# Fitting a minibinder to the charged surface of BrxF

How does a binder grip a surface where small hydrophobic patches lie among charges and polar side chains? Covering the patches excludes water, but any polar group buried along the way needs a new partner. That is the problem at this site on BrxF, a bacterial P-loop-containing protein of the BREX-3 system. Every structure and binding effect described here is computed, and none is measured.

The target sequence is: MGIIIKSNMLAAEKDTYRLLVYCSAPSNIRDNAISINTKLAEKLLPLKPSRRTIRLEKCFNEIIDSIPEKSVIKDIDVLFNPDYKIDVFKMLTVSCKRKKFDLIWSGKLEDNSLVYSEEGLPDYHKYEIDCYDIVCVV

The starting design, an 88-residue minibinder, is: MRRRRRRRRRRRRLIRILFQIIKMDDGDDYNDIMFYLAIFSSSDSGSDVFRVLKKLRKLLKRAKDPKKIRELLAMIREVIKEYEKERR

Predicted complex (target, then binder):
């Protein structure tokens, strides 16, 4: 379902409602992107840790609701906290269909997978691109 | 652009090192530290280092287990070391 395209093919994909995932973003896109980590932390830190997992998706969607349609977001490390036990890219694709945004991916693209952190670490995650309705731009 | 990407790589590497030190079963302390490390990894400002250090010192003051105290002190030292590299 998911695909990898080169940046010169991006114009053909701009009309899709699929989540665009920039694996290498030019500086003008990166500099104008909206950073999520602090905004999400501000919403979650006042909550007891046991409630943070339950409220995670709602808090994320509140942030998306507060930014312009078709915004580019970056810095989503908070979502990969191993205590949350969520499929981050499932959540992101659902949220993107509700209100369109693009994502700058700060992890790695290895073969056909988006990889966060490193194997053996508690925050390690690997997402097979084929399992998600996403367009990875390289 | 190159300096910012290099800084982000170093900060993410620091997070990985800190995870090896803080393999704690105490989910509350771990959860809080994850937020501060995430903020630290995405920040371009030196003031965020002091914010991270302030929170780590707060956790240190509440820690009662000598092993956790040692691990928190080691983490504080590694954050300071990374900050000093960035200021060069």
């Amino acid at each position: 379902m998911g695909i990898i395209i080169k940046s010169n093919m991006l114009a053909a994909e701009k009309d899709t409602y699929r989540l665009l995932v920039y694996c290498s973003a030019p500086s003008n896109i990166r500099d104008n992107a909206i950073s999520i980590n602090t905004k999400l932390a501000e919403k979650l830190l006042p909550l007891k840790p046991s409630r943070r997992t339950i409220r995670l998706e709602k808090c994320f969607n509140e942030i998306i609701d507060s930014i312009p349609e078709k915004s580019v977001i970056k810095d989503i490390d908070v979502l990969f906290n191993p205590d949350y036990k969520i499929d981050v890219f499932k959540m992101l694709t659902v949220s993107c269909k509700r209100k369109k945004f693009d994502l700058i991916w700060s992890g790695k693209l290895e073969d056909n997978s988006l990889v966060y952190s490193e194997e053996g670490l508690p925050d390690y995650h690997k997402y097979e691109i084929d399992c998600y309705d996403i367009v990875c731009v390289v | 652009m190159r300096r910012r990407r290099r800084r982000r790589r170093r900060r993410r590497r620091l997070i990985r090192i800190l995870f090896q030190i803080i393999k704690m079963d105490d989910g509350d302390d771990y959860n809080d530290i994850m937020f501060y490390l995430a903020i630290f990894s995405s920040s371009d400002s030196g003031s965020d280092v002091f914010r991270v250090l302030k929170k780590l010192r707060k956790l240190l003051k509440r820690a009662k287990d000598p092993k956790k105290i040692r691990e928190l002190l080691a983490m504080i030292r590694e954050v300071i070391k990374e900050y000093e590299k960035e200021r060069r």

The binder's arginine-rich first helix faces acidic target residues, including D75, E118 and D123. Its second helix lies across the target's A41, L44, L45 and V78, with polar contacts to N37 on one side and R52 and D83 on the other. Each variant is made from, and compared with, the best design so far, called the template. Substitutions always refer to the binder.

## 1. R8P/Y30K/D32H

Predicted affinity falls sharply. In the template, R8 forms a salt bridge with the target's D75, Y30 rests against its P82, and D32 pairs with its R52. The variant has no reliable bound structure. Removing both charged partners could explain this, as could putting proline in a helix, but the effects cannot be separated.

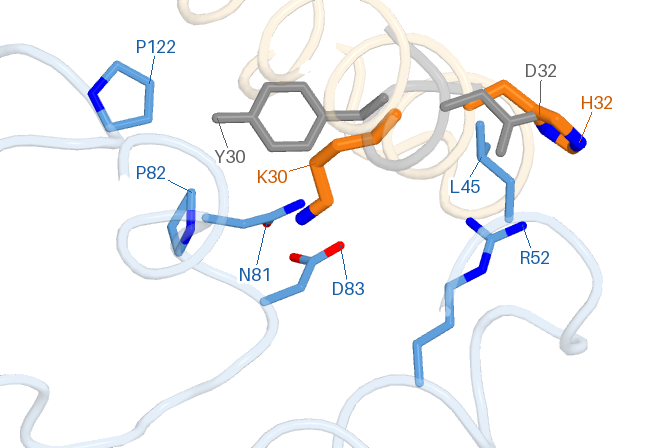
Y30K/D32H laid onto the template's pose near target L45, R52, P82 and D83, with old side chains gray, new ones orange and target residues blue. The close-ups each come from a single predicted structure, whose polar contacts are dashed; only those that persist from model to model count as bonds in the text.

## 2. S41M

This variant is a poorer predicted binder. S41, on the second helix, only grazes the target's N37 and D77. With methionine there, the complex can no longer be modelled with confidence. A longer side chain may be hard to accommodate in this template, though such faint original contacts offer little explanation.

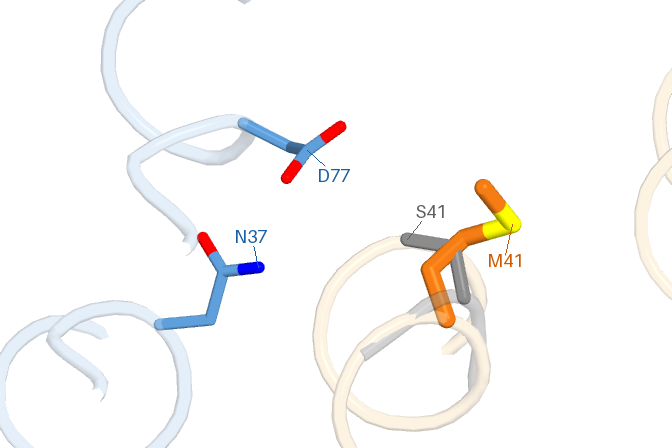
S41M beside target N37 and D77.

## 3. R16K/F19M/D28F

Predicted affinity is essentially unchanged, and the template stays. K16 keeps arginine's salt bridge to the target's E118 but loses its contact with L121. M19 covers the target's P122 and D123, as phenylalanine did, and also reaches L121. In the binder's loop, F28 gives up aspartate's contact with target P49. Elsewhere, binder K23 gains a hydrogen bond to the backbone of target G120. Preserving charge at 16 and hydrophobic character at 19 may be why the combination is tolerated.

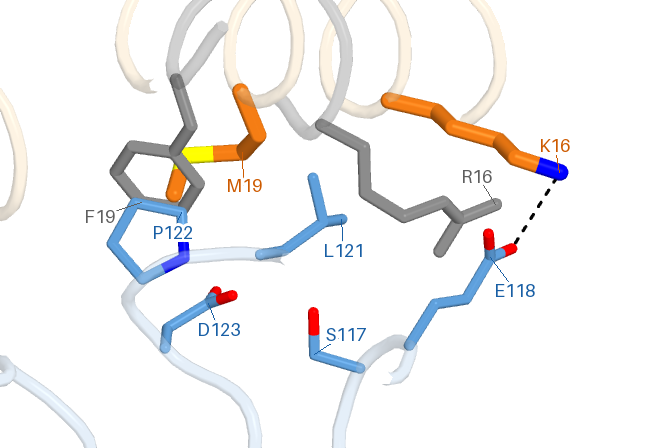
R16K and F19M with target S117, E118, L121, P122 and D123.

## 4. R8K/N31S/S42L

These substitutions are expected to hurt badly, and no dependable pose emerges. Lysine retains the charge that R8 offers the target's D75. Serine, however, has less reach than N31, which hydrogen bonds to target R52 and D83, and leucine lacks the hydroxyl of S42, which sits against target D75 and hydrogen bonds to N37. Disrupting polar contacts at both ends of the second helix is a plausible cause.

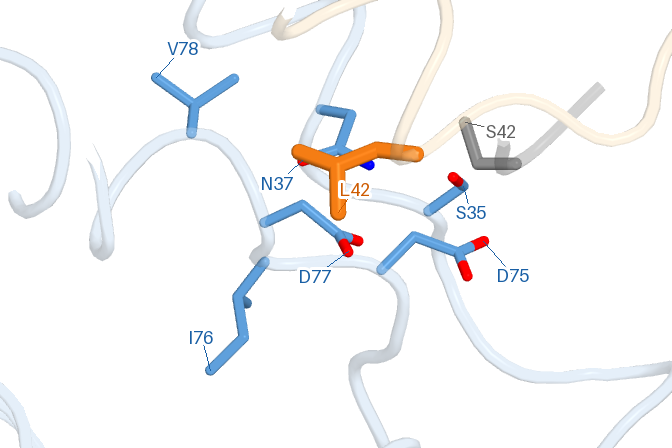
S42L laid onto the template's pose near target N37, D75, D77 and V78.

## 5. R4H/F19H/D28W

Predicted affinity is much lower. R4 has mixed surroundings, pairing with the target's D31 while lying near its positively charged R30. F19 lies against target P122 and D123, and D28 touches P49. The variant cannot be placed reliably, so its contacts are unknown. Histidine may be too polar to replace F19, but either accompanying substitution could also be responsible.

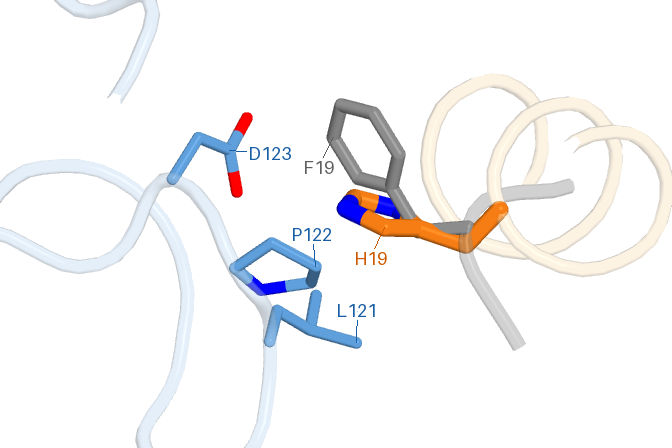
F19H beside target L121, P122 and D123.

## 6. R16S/F19G/A38Q

The variant is far inferior by the score, with no trustworthy binding geometry. Serine cannot reproduce R16's salt bridge to the target's E118, and glycine removes the ring that meets P122. Glutamine adds a polar amide where A38 sits against target D77 and V78. Stripping side chains from the first helix probably costs packing, although no single substitution can be blamed.

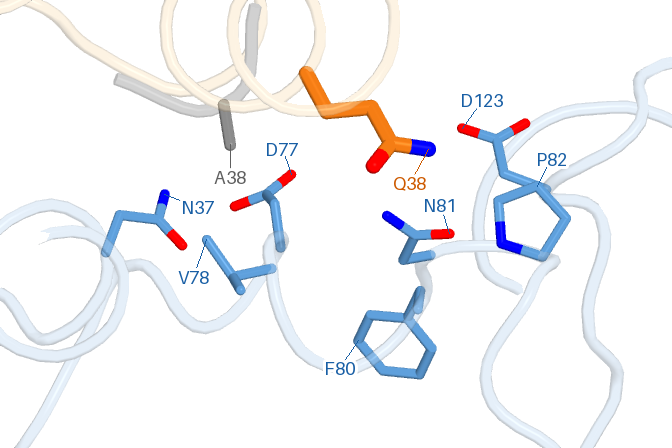
A38Q among target N37, D77, V78, F80 and N81.

## 7. F35I

Predicted affinity rises, and this variant becomes the template. F35 occupies the target's hydrophobic patch, touching A41, L44, L45, V78 and R52. Isoleucine holds on to A41, L45 and R52, while the L44 and V78 contacts drop away. Nearby, binder N31 now rests against target Y84, and farther off, binder R4 loses its salt bridge to target D31.

A smaller side chain thus does better in the model despite touching less. One interpretation is that it lets the helix settle more comfortably while still covering the patch.

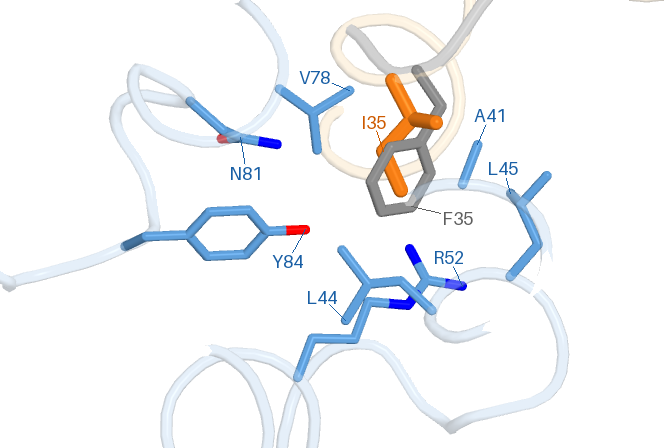
F35I with target A41, L44, L45, R52, V78 and Y84.

## 8. M34K

This substitution is expected to hurt. M34 lies against the target's N81 and P82. Lysine keeps N81 and forms a salt bridge with D83, but lets go of P82. The first helix also suffers: R12 loses the bonds it makes in this template to target S117 and D123, and F19 loses contact with L121. The new ion pair apparently cannot repay these losses, so methionine stays.

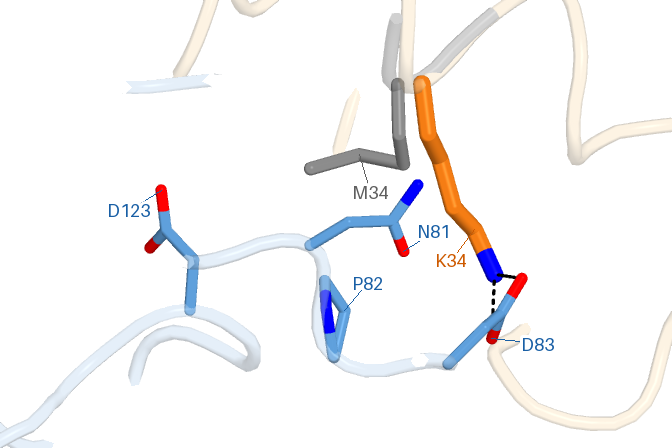
M34K near target N81, P82, D83 and D123.

## 9. D44E

Predicted affinity holds about level. Neither aspartate nor glutamate at this loop position makes a lasting contact with the target, so lengthening the acid has little to affect. Binder R8 gains a hydrogen bond to the backbone of target S106, with no clear benefit, and the template is kept.

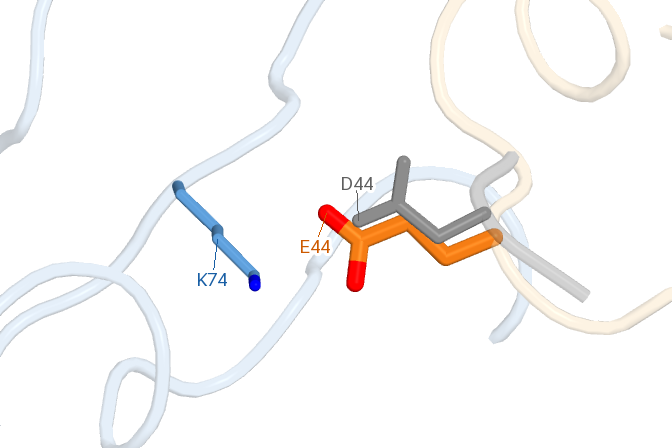
D44E with target K74.

## 10. D32E/I39T/S41P

This is a much poorer predicted binder, and its position on the target is uncertain. Glutamate lengthens the acid that pairs with target R52, while threonine puts a hydroxyl where I39 meets target A41. Proline replaces a serine that only brushes target D77, but it also removes a backbone hydrogen bond donor. Distortion of the second helix is one possible explanation.

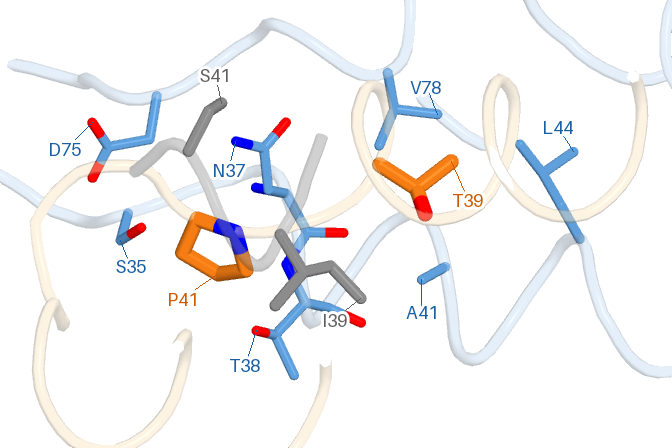
I39T/S41P laid onto the template's pose near target N37, T38, A41 and D75.

## 11. S41K

Predicted affinity is about the same, so serine remains. Where S41 barely reaches the target's D77, lysine extends to form a salt bridge with D123. Meanwhile, binder R12 loses its own bonds to target D123 and S117, and binder R16 leaves L121. This looks like a trade, with one positive side chain taking over another's partner.

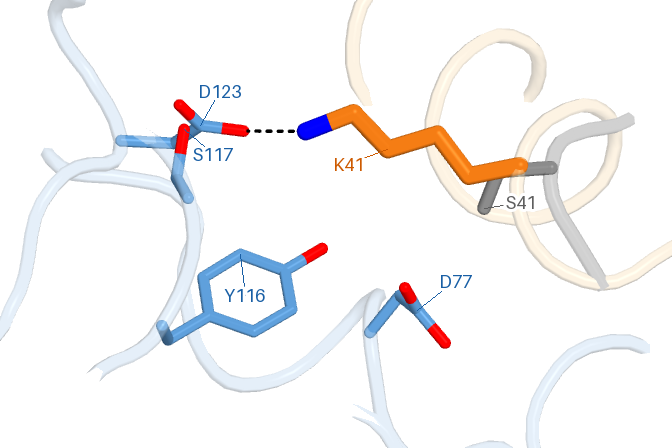
S41K with target D77, Y116, S117 and D123.

## 12. N31I/S42N/D44W

Predicted affinity drops steeply, and no convincing complex is obtained. In the template, N31 touches the target's P49 and hydrogen bonds to R52, N81, D83 and Y84. An isoleucine side chain cannot form such bonds, making it a likely contributor. The variant also enlarges S42, beside target N37 and D75, and puts tryptophan at a loop position with no regular target contact.

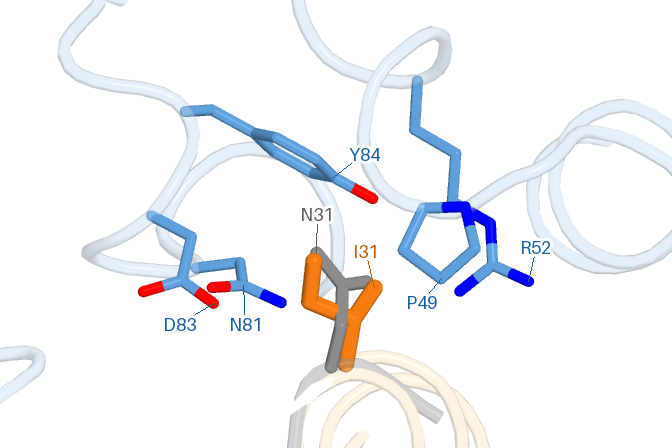
N31I among target P49, R52, N81, D83 and Y84.

## 13. N31Y/D32E/A38V

By the score, this variant is greatly inferior, and its pose is unresolved. Tyrosine can hydrogen bond, but its bulky ring is unlikely to fit N31's polar network. Glutamate may shift the salt bridge to target R52, and valine brings branching close to the backbone where A38 hydrogen bonds to target N37. Any of these could disturb the second helix's fit.

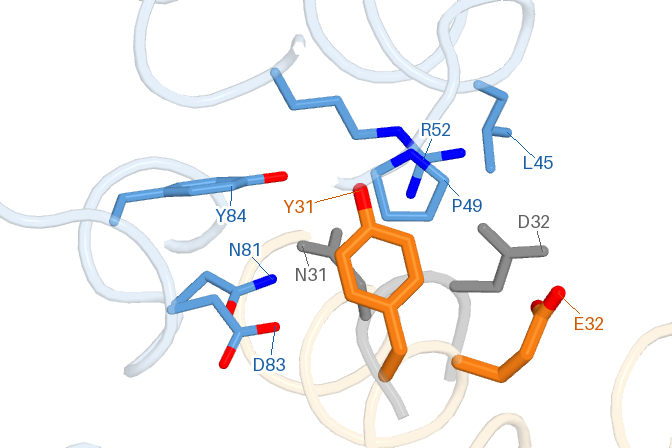
N31Y/D32E laid onto the template's pose near target L45, R52, D83 and Y84.

## 14. A38F/I39V/S41M

Predicted affinity is much higher, and all three substitutions enter the template. F38 preserves alanine's backbone hydrogen bond to the target's N37 and its contacts with D77 and V78, then extends to F80 and N81. V39 meets target N37 and T38, whereas isoleucine met A41. M41 settles against target D77. Binder D29 takes over the P49 contact from D28, and binder D32 now touches target L45.

The ring plausibly fills space that alanine left empty, with the smaller valine easing the fit, but no variant isolates either effect. S41M alone was unfavorable in the starting design, so its effect may depend on its neighbors, or the other substitutions may outweigh it.

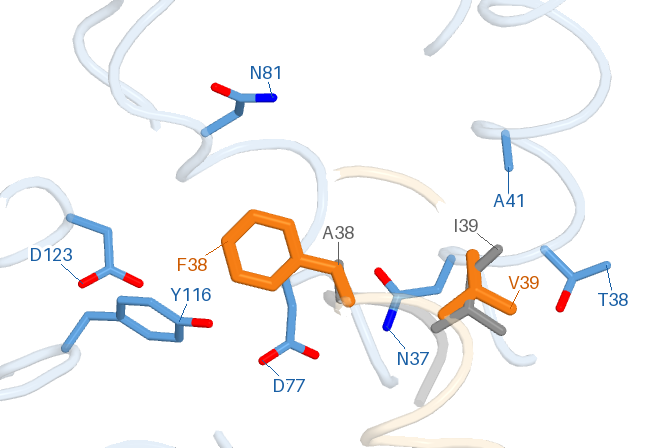
A38F/I39V with target N37, T38, A41, D77 and N81.

## 15. D32S

Predicted affinity falls a long way with this single substitution. D32 lies against the target's L45 and forms a salt bridge with R52. Serine is shorter and uncharged, and the variant has no reliable pose. The ion pair appears to be an important anchor for the start of the second helix.

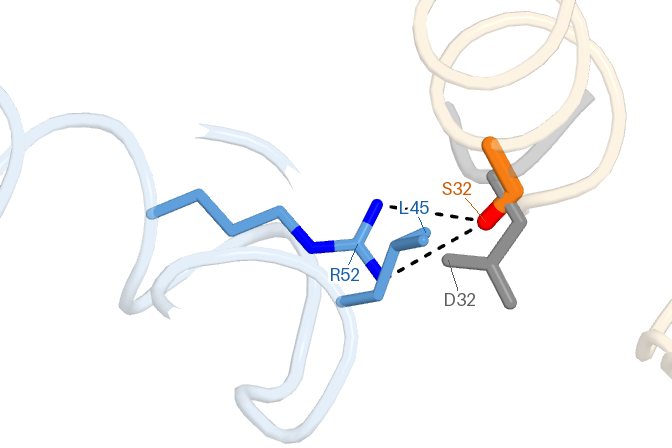
D32S beside target L45 and R52.

## 16. R12A

This variant is a far poorer predicted binder. R12 hydrogen bonds to the target's S117 and pairs with D123, while alanine just skims L121. The change spreads along the first helix: R8 loses its salt bridge to target D77, and R16 loses its bridge to E118. Binder R11 picks up D77, evidently without making up the difference. R12 may help align the whole helix with the acidic surface.

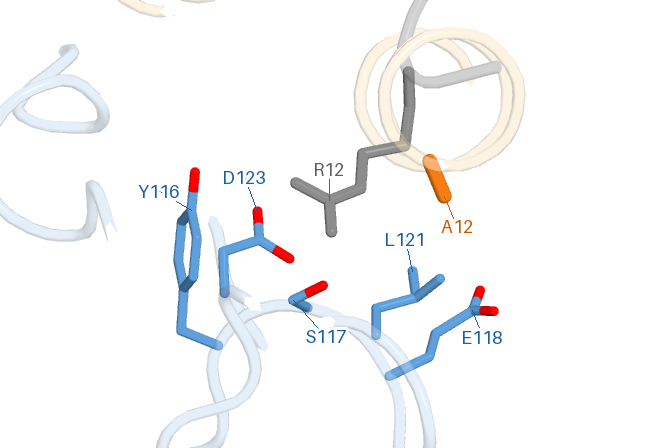
R12A near target S117, E118, L121 and D123.

## 17. Q20V/D32S/K61A

Predicted affinity is again much lower. Positions 20 and 61, on the first and third helices, make no persistent target contact before or after substitution. This time S32 can be modelled, and it hydrogen bonds to target R52, but the salt bridge and L45 contact are gone. Binder D29 also loses target P49. Together with D32S alone, this suggests that a neutral hydrogen bond is a poor replacement for the charge.

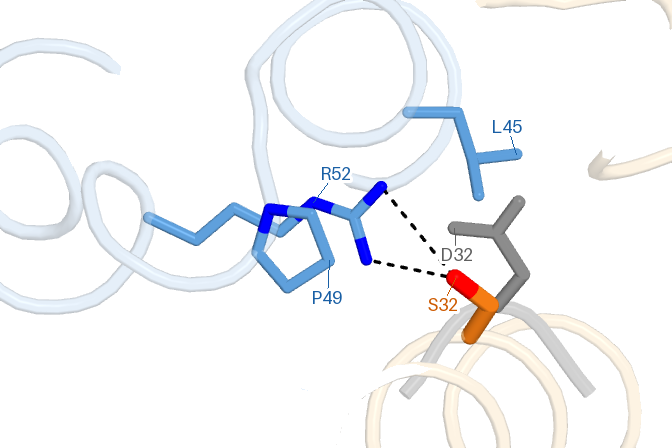
D32S with target L45, P49 and R52.

## The final design

The best design is variant 14, which carries F35I/A38F/I39V/S41M. Its predicted affinity is far higher than that of the starting design, and its interface is modelled with confidence.

Its sequence is: MRRRRRRRRRRRRLIRILFQIIKMDDGDDYNDIMIYLFVFMSSDSGSDVFRVLKKLRKLLKRAKDPKKIRELLAMIREVIKEYEKERR

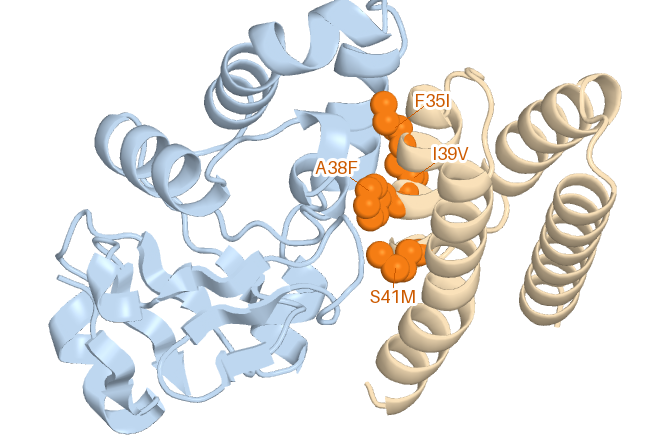
The whole final complex, with the target pale blue, the binder pale orange and side chains that differ from the start as orange spheres.

## What BrxF wants from a binder

On the first helix, the predictions favor positive side chains facing the target's acids: R8 at D77, R16 at E118 and especially R12 at D123 and S117. Binder position 19 appears to suit a hydrophobic side chain, such as phenylalanine or methionine, against target L121 and P122.

On the second helix, they favor aspartate at 32 to pair with target R52, methionine over lysine at 34, and isoleucine over phenylalanine at 35, against target A41 and L45. F38, reaching target V78 and F80, is favored in combination with V39 and M41. N31 and S42 supply hydrogen bonds at either end and seem worth keeping, although they were only replaced alongside other substitutions.

The predictions argue against removing the charge at 12 or 32, and suggest caution with helical prolines or bulky replacements for N31. They also show no reward for a new salt bridge that comes at the expense of existing ones.